Engineer: The target is a STAS domain-containing protein from Rubinisphaera.

Target sequence: MSEYTKNFQPFYFSLEPNGKIAVVRFKHPRLSEEDNIEQLGFELMHIVDQLGYNQIILSMKGVEWVTSSILGKLIHLHRHLQRINGELALCELAPGVVDVMETSRLHTYFCILPGVEESIAQFETEK

Starting binder: NNRMDEEFEELVKEFLELAGDDEELRRLGRNIRENFRKMSEEEKREVLELLEVMIDILREDAEER

A model of the two together, with the target as the first chain:
Amino acid sequence: MSEYTKNFQPFYFSLEPNGKIAVVRFKHPRLSEEDNIEQLGFELMHIVDQLGYNQIILSMKGVEWVTSSILGKLIHLHRHLQRINGELALCELAPGVVDVMETSRLHTYFCILPGVEESIAQFETEK
Amino acid sequence: NNRMDEEFEELVKEFLELAGDDEELRRLGRNIRENFRKMSEEEKREVLELLEVMIDILREDAEER
Repeated sequence: MSEYTKNFQPFYFSLEPNGKIAVVRFKHPRLSEEDNIEQLGFELMHIVDQLGYNQIILSMKGVEWVTSSILGKLIHLHRHLQRINGELALCELAPGVVDVMETSRLHTYFCILPGVEESIAQFETEK
Repeated sequence: NNRMDEEFEELVKEFLELAGDDEELRRLGRNIRENFRKMSEEEKREVLELLEVMIDILREDAEER
């Protein structure tokens, strides 16, 4: 999927620009291997590679189930942002998603905050 | 039995090697390694699956360089 910046219409989430910050809100409560997780990965990377954002907030509100493949895409995004001195925050995680993060120790790898407003404030405080 | 533990050691070694100089990933791998023995069998299976996915992604990332 290759489009001009202003024509980006992702399937898996809505993108809400807030100044230099991209707020991502997932549209679906469950993702599975059959939902073309590779497309989700491409959509997330497009935010950075084509739209040029280096501060991204992923609102997981309403997401009740994540697979290892989804977590892998989030790790890939985080690594990419680190290379360009960007920032990633995850927020509004359901208890089941928190459990998966803690089991895999990803809660020590990702920046996890209560909500979108807290995440925006965190990114803006460092400026 | 120890089959999952043996598989884990192979996967975490590869993960740490692929992480290279990424200190956050290396710390993640070491944290997983230090806690794996204490996990339940269900938790161990989940971690093994995640490690395999992460290794695949890291291999692809390394090949693009």

Analyst: All structures and outcomes here are predictions, with no affinity measurements behind them.

Engineer: The first variant is N31S, in the binder's second helix. What happens?

Analyst: Asn31 lies against target Arg105 and hydrogen-bonds to Thr108. With the edit, the modelled interface improves. Serine stays against Arg105 and hydrogen-bonds to it instead, perhaps a better fit for a short polar group. This becomes the reference, the best design so far, on which further edits build.

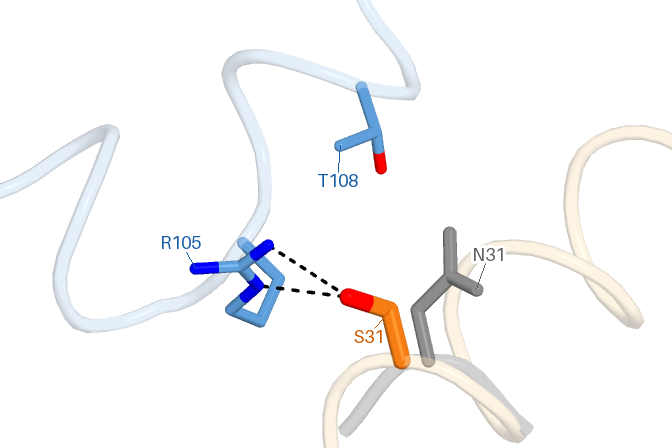
N31S beside target Arg105 and Thr108, with the old side chain gray, the new one orange and target residues blue. Dashes in these pictures mark polar contacts in a single prediction; the text goes by what most predictions agree on, which may be fewer bonds.

Engineer: What about E49S/L50V, in the third helix?

Analyst: Both original residues touch target Ser68, and Leu50 also meets Leu106. Predicted affinity is about the same, so the reference stays. Ser49 hydrogen-bonds to Ser68 and Val50 rests on Ser104, so the new contacts may simply offset the old.

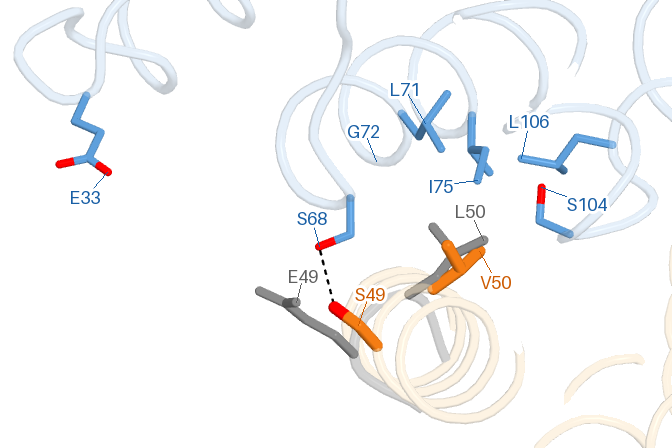
E49S/L50V near target Ser68, Ser104 and Leu106.

Engineer: And D61Y, further along that helix?

Analyst: Asp61 forms salt bridges with target Arg79 and Arg83 and a hydrogen bond with His76. The modelled interface deteriorates sharply, leaving no reliable placement for the binder. Tyrosine is bulky and neutral where the arginines probably favor a negative charge.

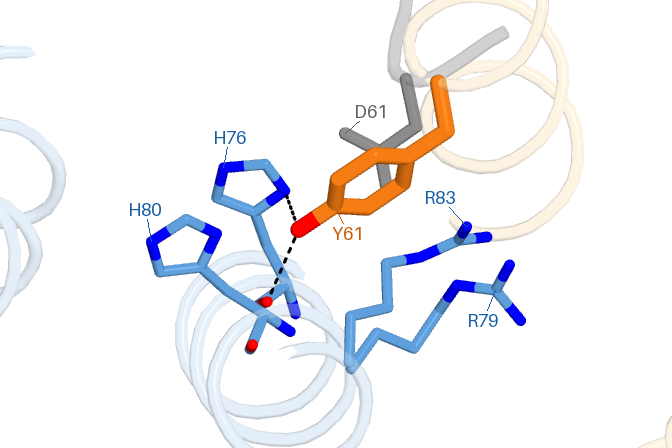
D61Y with target His76, Arg79 and Arg83.

Engineer: How does I32Q fare?

Analyst: Ile32, in the second helix, leans on target Arg105. Predicted affinity is lower. Glutamine keeps that contact and hydrogen-bonds to the Ser104 backbone, but binder Glu49 loses its packing on Ser68. The new bond may not repay a small shift in fit.

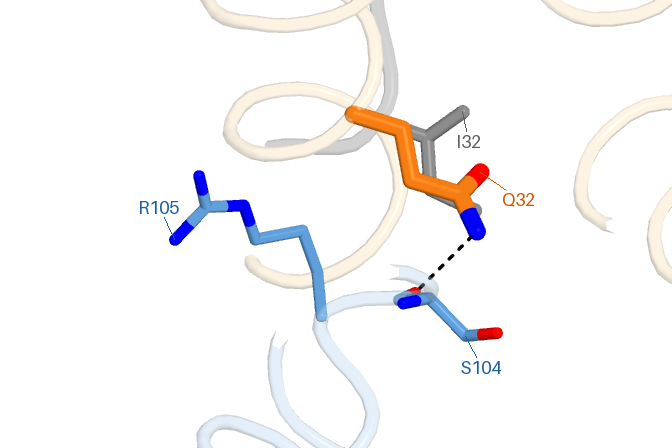
I32Q beside target Ser104 and Arg105.

Engineer: What if that position takes I32L?

Analyst: Again the edit replaces isoleucine against target Arg105, and the modelled interface deteriorates. Leucine touches Ser104 and Arg105, while binder Glu49 again comes off Ser68. Since polar and nonpolar replacements both lose, isoleucine's particular branching probably matters.

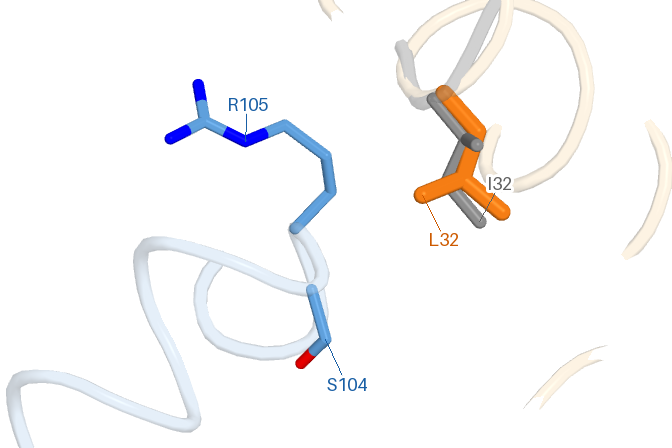
I32L beside target Ser104 and Arg105.

Engineer: Next is L58K, in the third helix.

Analyst: Leu58 rests against target Arg79. Predicted affinity is much lower, and the binder's position becomes uncertain. Lysine would bring a positive charge beside the arginine, so repulsion is a plausible cause.

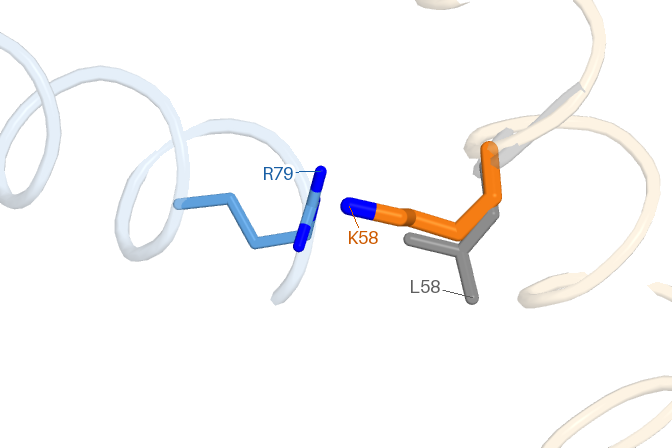
L58K near target Arg79, with the variant overlaid on the reference pose.

Engineer: What does S31W/D61I do?

Analyst: Ser31 hydrogen-bonds to target Arg105, while Asp61 engages His76, Arg79 and Arg83. The modelled interface deteriorates greatly, with no dependable pose. Removing the acid could suffice, given D61Y, but tryptophan may also crowd Arg105. This variant cannot separate the two.

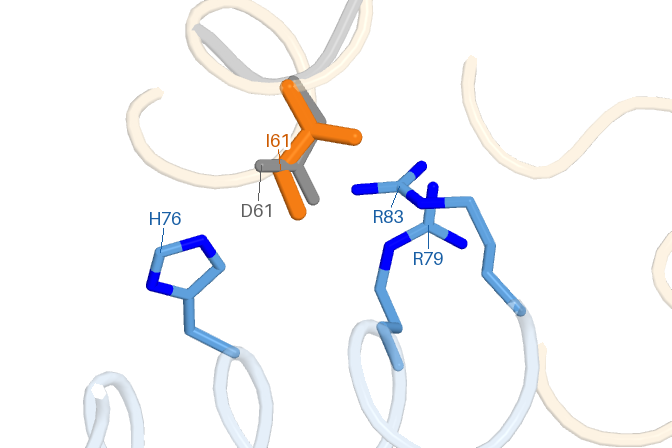
D61I near target His76, Arg79 and Arg83, with the variant overlaid on the reference pose.

Engineer: And L25F/E46F?

Analyst: Leu25, in the second helix, contacts target Arg79 and Tyr109. Glu46, in the third, only grazes Ser68 and Thr103. Predicted affinity is much higher, making this the reference. Phe25 additionally reaches Ile75, and Phe46 settles against Thr67, Ser68, Leu71 and Val100. Binder Ile57 gains Ile75, Glu49 now hydrogen-bonds to Ser68, and Leu58 eases off Arg79. The rings probably bury more nonpolar surface, though neither alone can claim the gain.

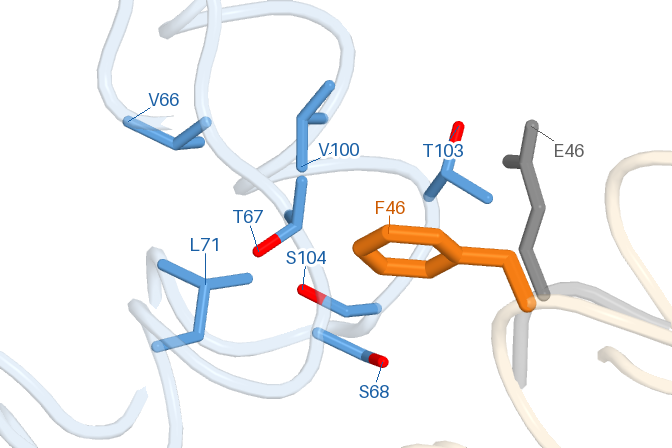
E46F among target Thr67, Ser68, Leu71 and Val100.

Engineer: From there, what about F25Y?

Analyst: Phe25 sits against target Ile75, Arg79 and Tyr109. The modelled interface deteriorates markedly. Tyrosine touches the same residues, so the contacts don't explain it. Its hydroxyl might be buried without a hydrogen-bond partner.

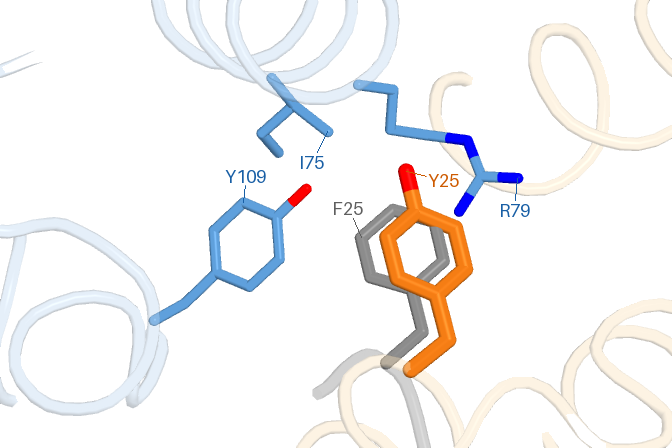
F25Y with target Ile75, Arg79 and Tyr109.

Engineer: Does N35S change anything?

Analyst: Asn35, in the second helix, lies against target Arg105. Predicted affinity is essentially unchanged, and the edit is not kept. Serine scarcely reaches the arginine, suggesting that this contact contributes little.

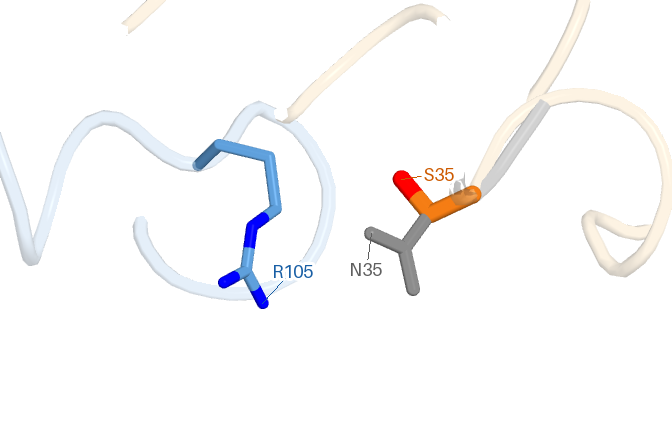
N35S beside target Arg105.

Engineer: How about E43R/L58A, both in the third helix?

Analyst: Glu43 touches target Thr103, and Leu58 now just brushes Arg79. The modelled interface holds level, so the reference stands. Arg43 keeps Thr103 and forms a salt bridge with Asp99, while Ala58 makes no lasting contact. Elsewhere, binder Glu24 bonds to His78 and Met39 meets Thr103, but Met54 leaves Ile75. Gains and losses may cancel. Alanine's tolerance here suggests that L58K suffered from adding lysine more than from removing leucine.

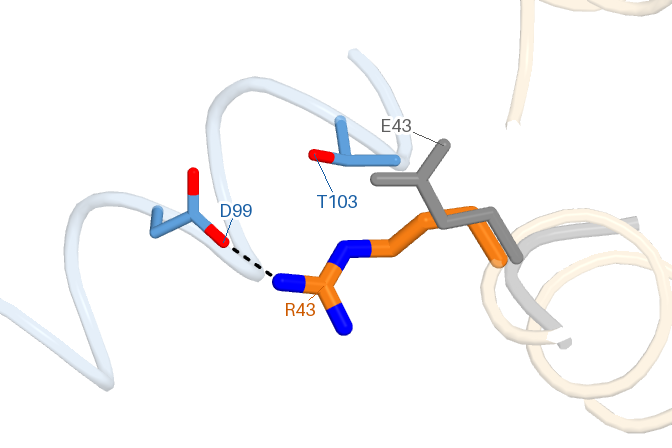
E43R near target Asp99 and Thr103.

Engineer: What comes of D22N/M54K?

Analyst: Asp22, in a binder loop, forms a salt bridge with target Arg79, and Met54, in the third helix, covers Ile75. Predicted affinity is far lower, and no trustworthy binding arrangement emerges. One edit removes a charge pair and the other puts a charge by a nonpolar residue. Either or both could be responsible.

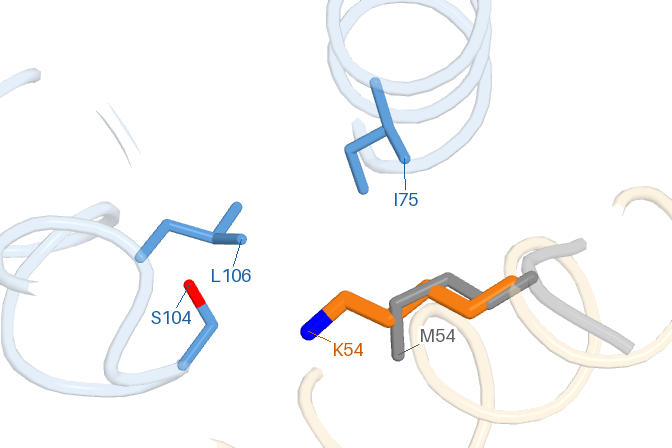
M54K near target Ile75, Ser104 and Leu106.

Engineer: And F46I?

Analyst: Phe46 nestles against target Thr67, Ser68, Leu71 and Val100. The modelled interface deteriorates. Ile46 has only a backbone hydrogen bond to Ser68, and binder Glu49 loses its own bond to that serine. Isoleucine is nonpolar too, but seems too short to cover the patch.

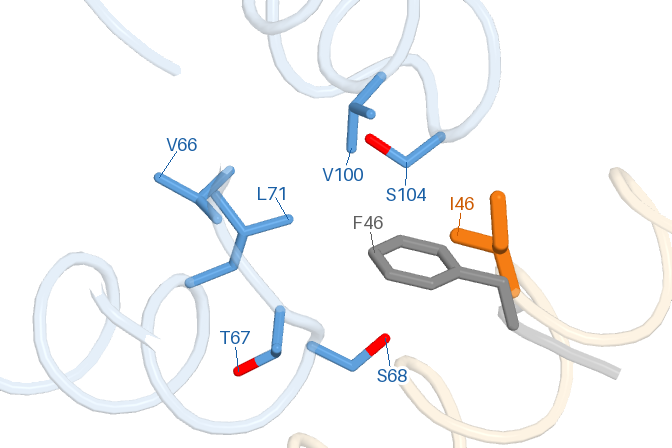
F46I among target Thr67, Ser68, Leu71 and Val100.

Engineer: What does D61E give?

Analyst: Asp61 pairs with target Arg79 and Arg83. Predicted affinity is higher, and this becomes the reference. Glutamate keeps both salt bridges, and binder Met39 gains contact with Thr103. The longer side chain may deliver the same charge at a more comfortable distance.

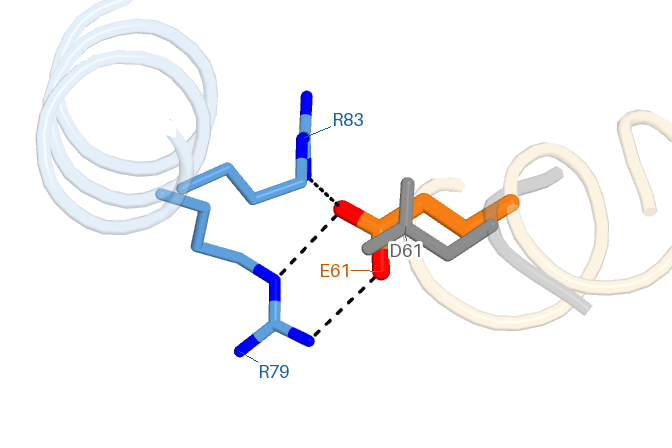
D61E with target Arg79 and Arg83.

Engineer: How does E49S/L50V fare on this reference?

Analyst: Here Glu49 hydrogen-bonds to target Ser68, and Leu50 touches Leu106. The modelled interface is about as good, so the pair is not adopted. Ser49 preserves the bond, and Val50 meets Ser68 and Ser104. At target Thr103, binder Val47 gains contact while Glu43 loses a hydrogen bond. Again, it looks like an even trade.

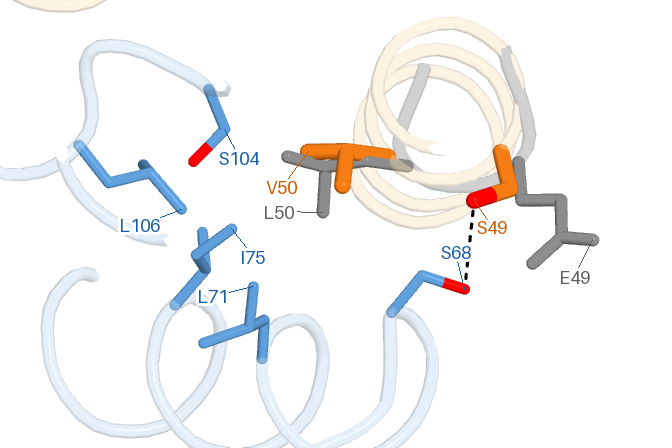
E49S/L50V near target Ser68, Ser104 and Leu106.

Engineer: And F46I, now with Glu61 present?

Analyst: Phe46 still covers target Thr67, Ser68, Leu71 and Val100. With isoleucine, predicted affinity is lower. Only a backbone hydrogen bond to Ser68 replaces that packing. Binder Met39 also leaves Thr103, and Glu43 and Glu49 lose their hydrogen bonds to the target. The ring may help seat its neighbors.

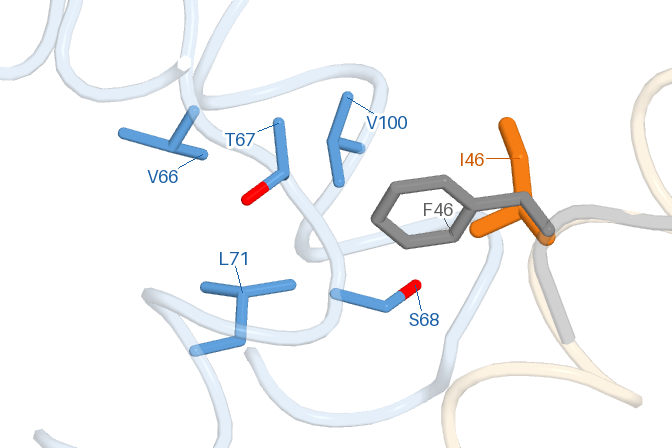
F46I with target Thr67, Ser68, Leu71 and Val100.

Engineer: Which design is best overall?

Analyst: The one carrying L25F/N31S/E46F/D61E. Its interface is confidently modelled, and its predicted affinity is much higher than the starting binder's.

Final binder: NNRMDEEFEELVKEFLELAGDDEEFRRLGRSIRENFRKMSEEEKRFVLELLEVMIDILREEAEER

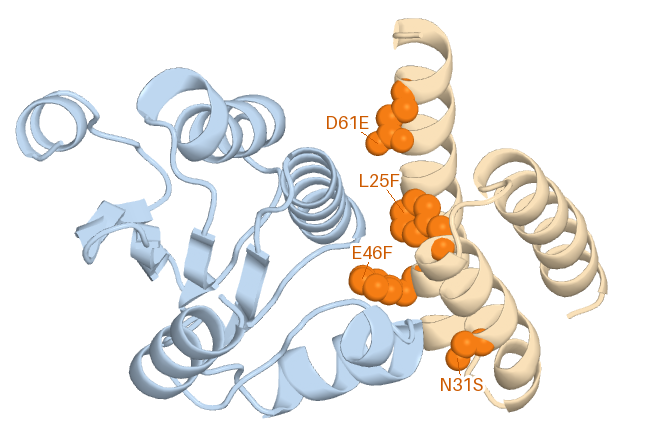
The final complex, with the target pale blue, the binder pale orange and side chains that differ from the start as orange spheres.

Engineer: So what does this target want from a binder?

Analyst: The predictions favor nonpolar packing flanked by acids. On the binder, that means phenylalanine at 46 against target Leu71 and Val100, and phenylalanine at 25 against Ile75 and Tyr109. Position 61 favors an acid facing Arg79 and Arg83, glutamate over aspartate. Beside target Arg105, serine suits position 31 and isoleucine suits 32. Binder Asp22 and Met54 are worth keeping, although they are only changed together.

Binder position 35 looks tolerant, as do the paired edits at 49 and 50 and at 43 and 58. The predictions argue against tyrosine at 25, glutamine or leucine at 32, isoleucine in place of the ring at 46, lysine at 58, and giving up the negative charge at 61.